# Substitutions in a minibinder against a bacterial NYN domain protein

The target is a bacterial NYN domain-containing protein, possibly a single domain of it.

Target sequence: MRILVDGYNIIRRIPELSVLDRSDMENGREYLIEELSGYRSGKGHAIAVVFDGAGSCHLDNRSCRVKGVTVIYSRQGRSADDVIAALCSEGKADLLITADRELCRRAENAGVPAAAPELFWRKIEEEKFRRMKGLEPEDEDFPSRGYGQKLKRKARKVKNLLSRL

The starting design is a helical minibinder of 89 residues: SEIERLIEEIKRGWEEAKRSEEAAYEFLREQMRVLEEMIERSEDEQKKEDYRVMLRLLDRAEKSEPNIRYELKHVLRLIIMILKAMLAQ

The site is helical and mixes hydrophobic and charged side chains. One part includes target P15, E16, V19, L20, R22, S23 and Y31, and the other includes target E125, F129 and M132. The binder meets both with helices 3 and 4.

All structures and binding effects here are computed rather than measured, and may be mistaken. Each candidate is built on, and compared with, the current lead, meaning the best design so far. Substitutions are always in the binder.

## Y25->R + R60->K

Y25, in helix 2, has no stable target contact, while R60, in helix 3, forms salt bridges with target E16 and E125. The candidate ranks higher and becomes the current lead.

K60 keeps only the E125 bridge, R25 finds no partner, and the pose shifts. The shorter lysine may suit a single acidic partner, but either substitution could be responsible.

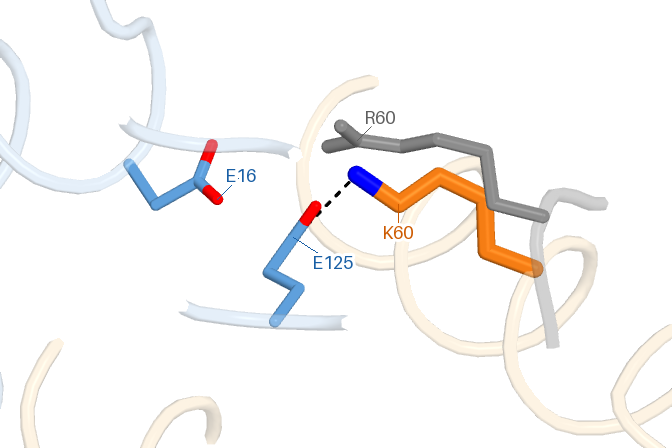
R60->K beside target E16 and E125, with the old side chain gray, the new one orange and target residues blue. Dashes in these pictures mark polar contacts in a single prediction; the discussion ignores those that don't recur across predictions.

## Y70->I + L78->V + A85->E

Along helix 4, Y70 touches target M132, L78 lies against target E16 and Y31, and A85 meets target L20. These substitutions are expected to reduce affinity sharply and are dropped.

No reliable pose emerges. Shortening L78 may leave a gap, and a charge beside hydrophobic L20 may be costly.

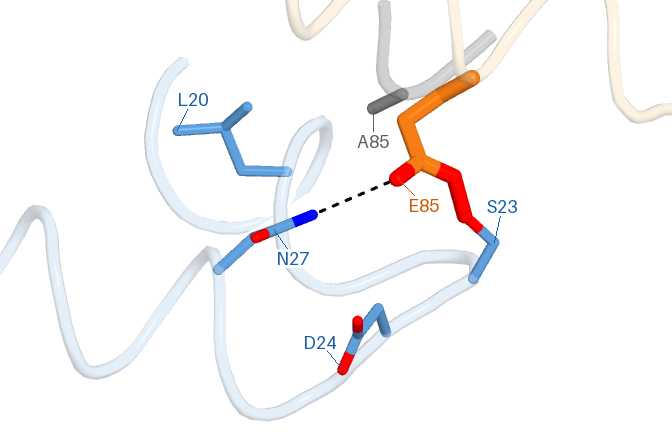
A85->E with target L20, S23, D24 and N27.

## M81->L + I82->M

In helix 4, M81 rests on target L20 and Y31, and I82 on target V19 and L20. This pair ranks far higher and is carried forward.

L81 retains only Y31, while M82 reaches target E16 as well as V19 and L20. Binder H74 loses target M132. Flexible, unbranched methionine may follow this surface better than isoleucine, although its effect is not separated from that of L81.

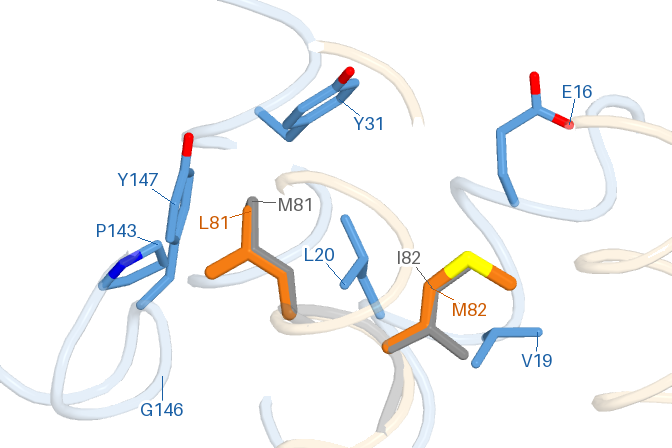
I82->M + M81->L near target E16, V19, L20 and Y31, with the old binder laid onto the new pose.

## R56->T + Y70->P

R56, in helix 3, lacks a stable contact, and Y70 touches target M132. The ranking is essentially unchanged, so the current lead stays.

T56 remains unengaged. P70 touches target M132 and K133, and binder P66 also reaches K133. Proline is probably tolerated because it sits near the start of helix 4, where its missing backbone NH matters little.

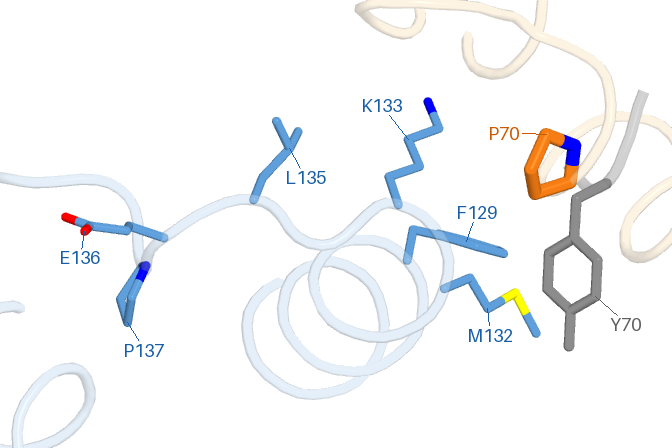
Y70->P with target F129, M132, K133 and neighbouring residues.

## L78->V + A88->Y

L78 contacts target E16 and Y31, while A88, late in helix 4, grazes target S23. The candidate ranks far lower and is set aside.

V78 keeps Y31 but loses E16, and Y88 makes no lasting contact. Valine is shorter than leucine and less favorable in helices, which may explain the drop, though the tyrosine could contribute.

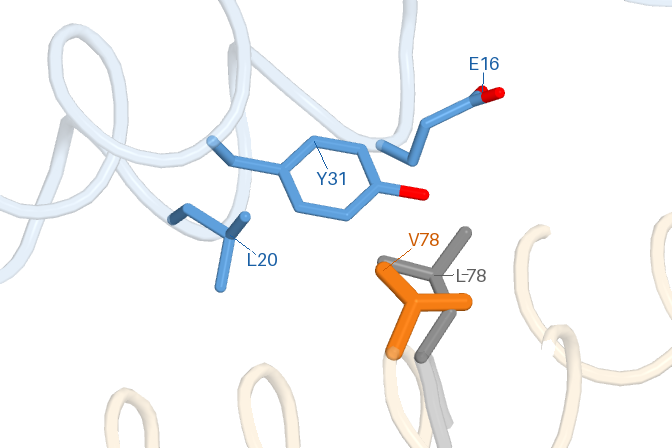
L78->V with target E16, L20 and Y31.

## V53->F + K84->L

V53, in helix 3, sits against target P15 and E16. K84, in helix 4, has no regular partner. Together the substitutions are expected to reduce affinity greatly, and neither is kept.

The binder cannot be placed with confidence. Phenylalanine may be too bulky for the space at P15, but no contacts are available to confirm this.

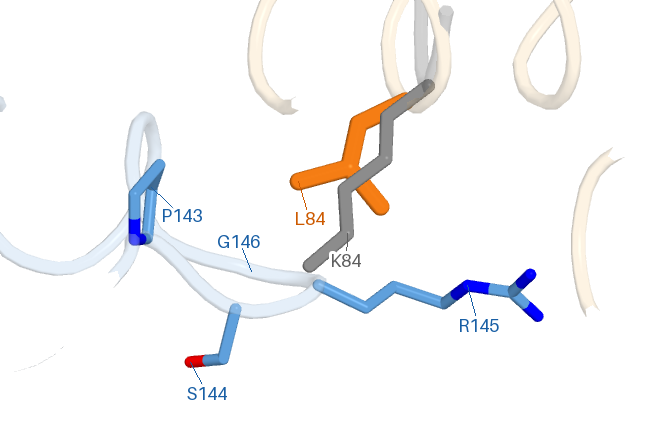
K84->L with target P143, S144, R145 and G146.

## N67->T + K84->R + A85->S

Loop residue N67 touches target K133, K84 is unengaged, and A85 meets target L20. Predicted affinity stays about level, leaving the current lead in place.

S85 keeps the L20 contact and hydrogen-bonds to target S23 and the backbone of V19 and L20. Binder H74 regains target M132, while T67 and R84 have no stable partners. The new hydrogen bonds may only repay the cost of taking those groups out of water.

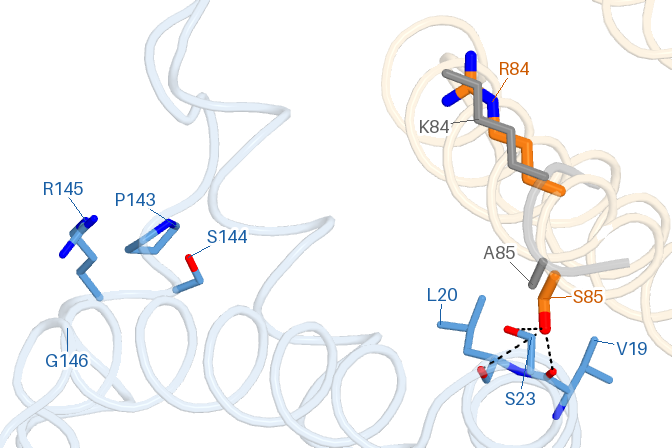
A85->S + K84->R with target V19, L20, S23 and P143 through G146.

## S64->Q + Y70->P + E71->A

S64, late in helix 3, makes no lasting contact. Y70 touches target M132, and E71 lies against target F129. This candidate ranks higher and takes over as the current lead.

Q64 now joins A71 on F129, and P70 keeps M132. Binder K60 settles against target E125, and binder H74 against M132. Since P70 appeared earlier without a gain, the benefit plausibly comes from adding glutamine and removing a charge around the F129 ring, though neither is tested alone.

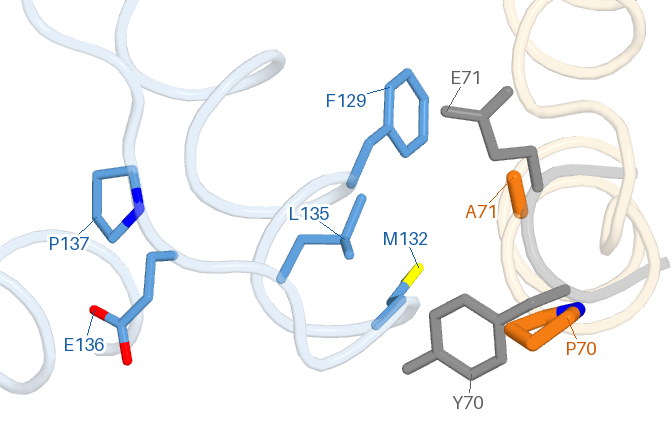
Y70->P + E71->A with target F129, M132 and L135 through P137.

## V53->I + A88->V

V53 contacts target P15 and E16, and A88 brushes target S23. The result ranks about the same and is not adopted.

I53 keeps both partners, V88 rests more fully on S23, and binder Q89 reaches target R22. Modest extra bulk appears to fit here without adding much.

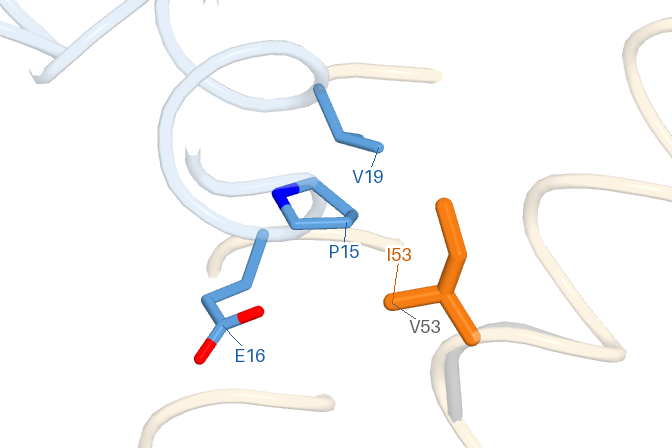
V53->I near target P15, E16 and V19, with the old binder overlaid on the new pose.

## D50->W + A71->K + A85->L

D50, in helix 3, touches target V19 and forms a salt bridge with target R22. A71 meets target F129, and A85 target L20. The combination ranks far lower and is discarded.

There is no dependable pose. Tryptophan cannot replace the salt bridge, and larger residues at both alanine positions may crowd the interface.

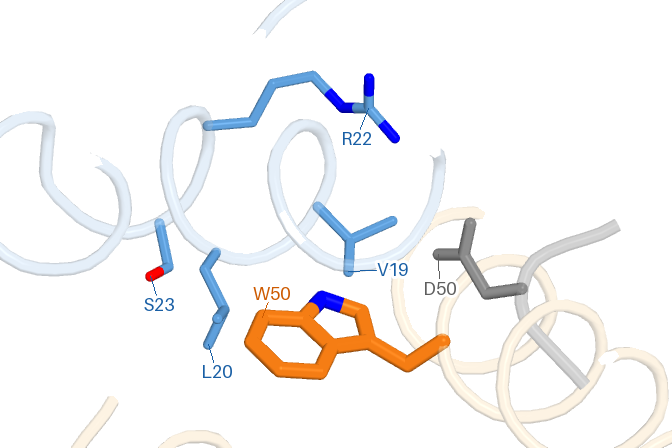
D50->W with target V19, L20, R22 and S23.

## K60->R + P70->R + M82->S

K60 pairs with target E125, P70 touches target M132, and M82 covers target E16, V19 and L20. The substitutions are expected to reduce affinity substantially, so the current lead stands.

S82 only skims its partners, and this lost hydrophobic packing is a likely cause. R60 bridges E16 and E125 but approaches target R122, which may repel it. R70 retains M132, and binder V53 gains V19.

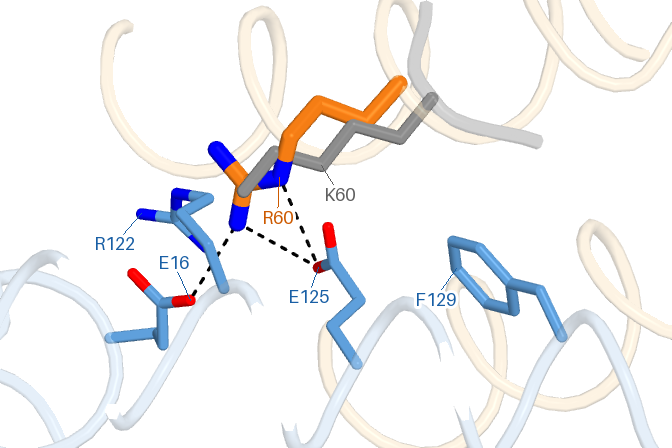
K60->R with target E16, R122, E125 and F129.

## A85->V + M86->K

In helix 4, A85 rests on target L20 and M86 lightly touches target V19. The candidate ranks lower and is not kept.

V85 contacts target L20 and N27, while K86 brings a positive charge near target R22. Binder L78 loses target E16 and binder L81 loses target Y31. Repulsion and disturbed packing may outweigh the gains, which include a hydrogen bond from binder H74 to Y31.

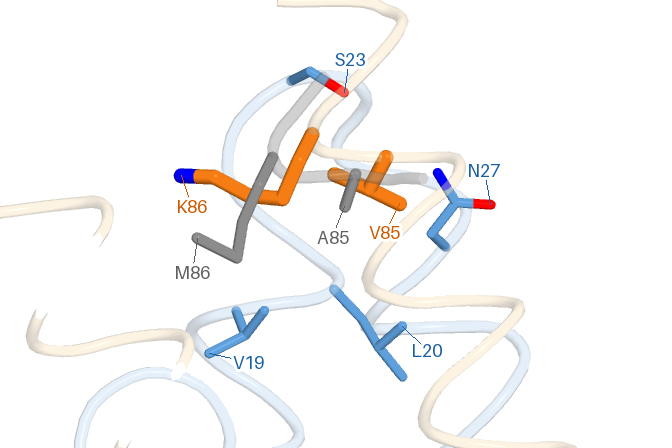
A85->V + M86->K with target V19, L20, S23 and N27.

## Q64->V + M82->F

Q64 lies against target F129, and M82 against target E16, V19 and L20. This pair is expected to reduce affinity and is dropped.

F82 keeps the same partners, V64 adds target K133, and binder R56 gains salt bridges to target E16 and E125. However, binder L57 and L78 lose E16, and binder P70 loses target M132. The rigid ring may displace neighbouring side chains, though V64 could share the blame.

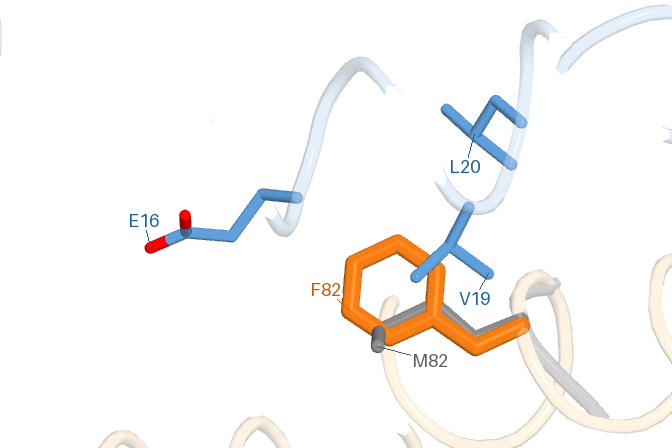
M82->F near target E16, V19 and L20, with the old binder superposed on the new pose.

## D50->W + Q64->V

D50 touches target V19 and pairs with target R22, while Q64 meets target F129. The candidate ranks far lower, and the current lead remains.

W50 keeps V19 without the salt bridge, and V64 touches target F129 and K133. Binder Q46 trades packing against R22 for a hydrogen bond, and binder L57 loses target E16. Both candidates containing W50 fare poorly, suggesting that the charge pair matters.

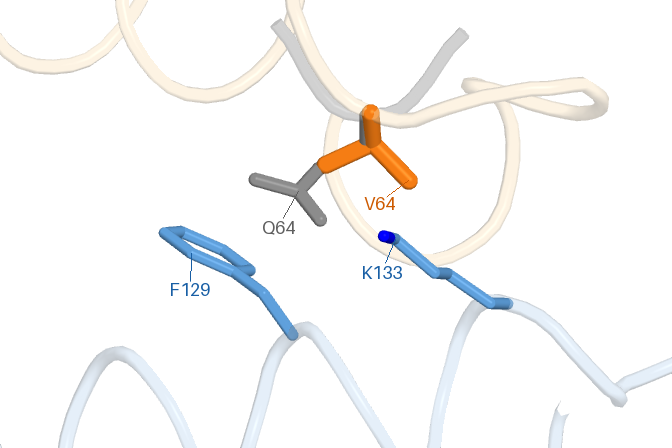
Q64->V near target F129 and K133, with the old binder laid onto the new pose.

## Q46->V + R77->T

Q46, in helix 3, leans on target R22, and R77, in helix 4, has no stable contact. Expected affinity hardly changes, and neither substitution is retained.

V46 only grazes R22, while T77 meets target F142 and P143. Binder W14, N67 and R69 gain contacts with target P137, L135 and E136, respectively. These may be worth little, or may offset the weaker R22 contact.

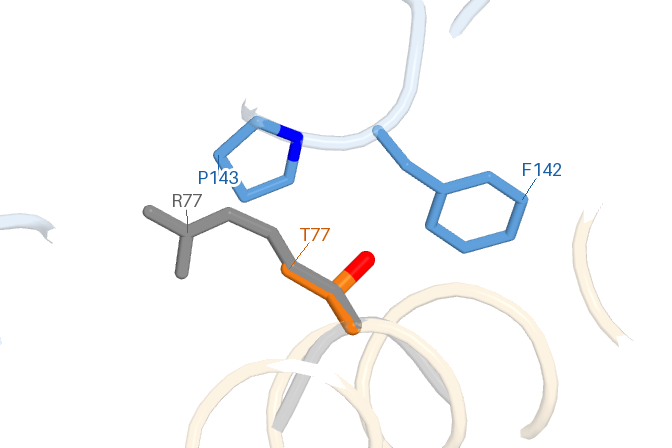
R77->T near target F142 and P143, with the old binder overlaid on the new pose.

## R56->T + P70->Q

R56 brushes target P15, and P70 touches target M132. The candidate ranks about level with the current lead, which is kept.

T56 has no lasting contact, and Q70 retains M132. Binder W14 and R69 reach target P137, and R69 forms a salt bridge with target E136. These peripheral contacts seem to add little.

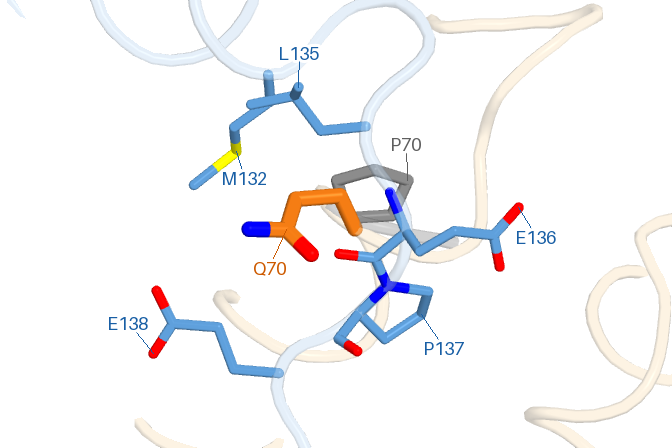
P70->Q near target M132 and L135 through E138, with the old binder superposed on the new pose.

## The resulting design

The best design is the candidate that introduces S64->Q + Y70->P + E71->A, on top of Y25->R + R60->K and M81->L + I82->M. It ranks far higher than the start, and its interface is predicted with confidence.

Final sequence: SEIERLIEEIKRGWEEAKRSEEAAREFLREQMRVLEEMIERSEDEQKKEDYRVMLRLLDKAEKQEPNIRPALKHVLRLIILMLKAMLAQ

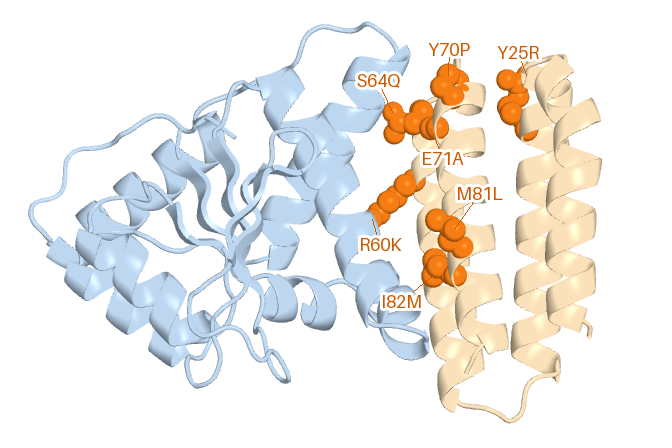
The whole final complex, with the target pale blue, the binder pale orange and side chains that differ from the start as orange spheres.

## What this target wants from a binder

The predictions favor hydrophobic packing over target P15, E16, V19, L20 and Y31, supplied by binder V53, L57, L78, L81, M82 and A85. Because substitutions come in groups, individual preferences are inferred: leucine at 78 and 81, flexible methionine at 82, valine or isoleucine at 53, and small alanine or serine at 85.

Around that patch they favor complementary charges, with binder D50 facing target R22 and binder K60 facing target E125. Binder Q46 also rests on R22. Target F129 is suited by glutamine at 64 and alanine at 71, while binder H74 touches target M132 and hydrogen-bonds to target K128. Position 70 is permissive, accepting tyrosine, proline or glutamine.

The lower-ranking candidates argue against large aromatics at 50, 53 or 82, valine at 64 or 78, serine at 82, larger residues at 85, and positive charge near target R22. Extra hydrogen bonds or peripheral contacts do not reliably enhance predicted affinity, so preserving the central packing and charge pairs comes first.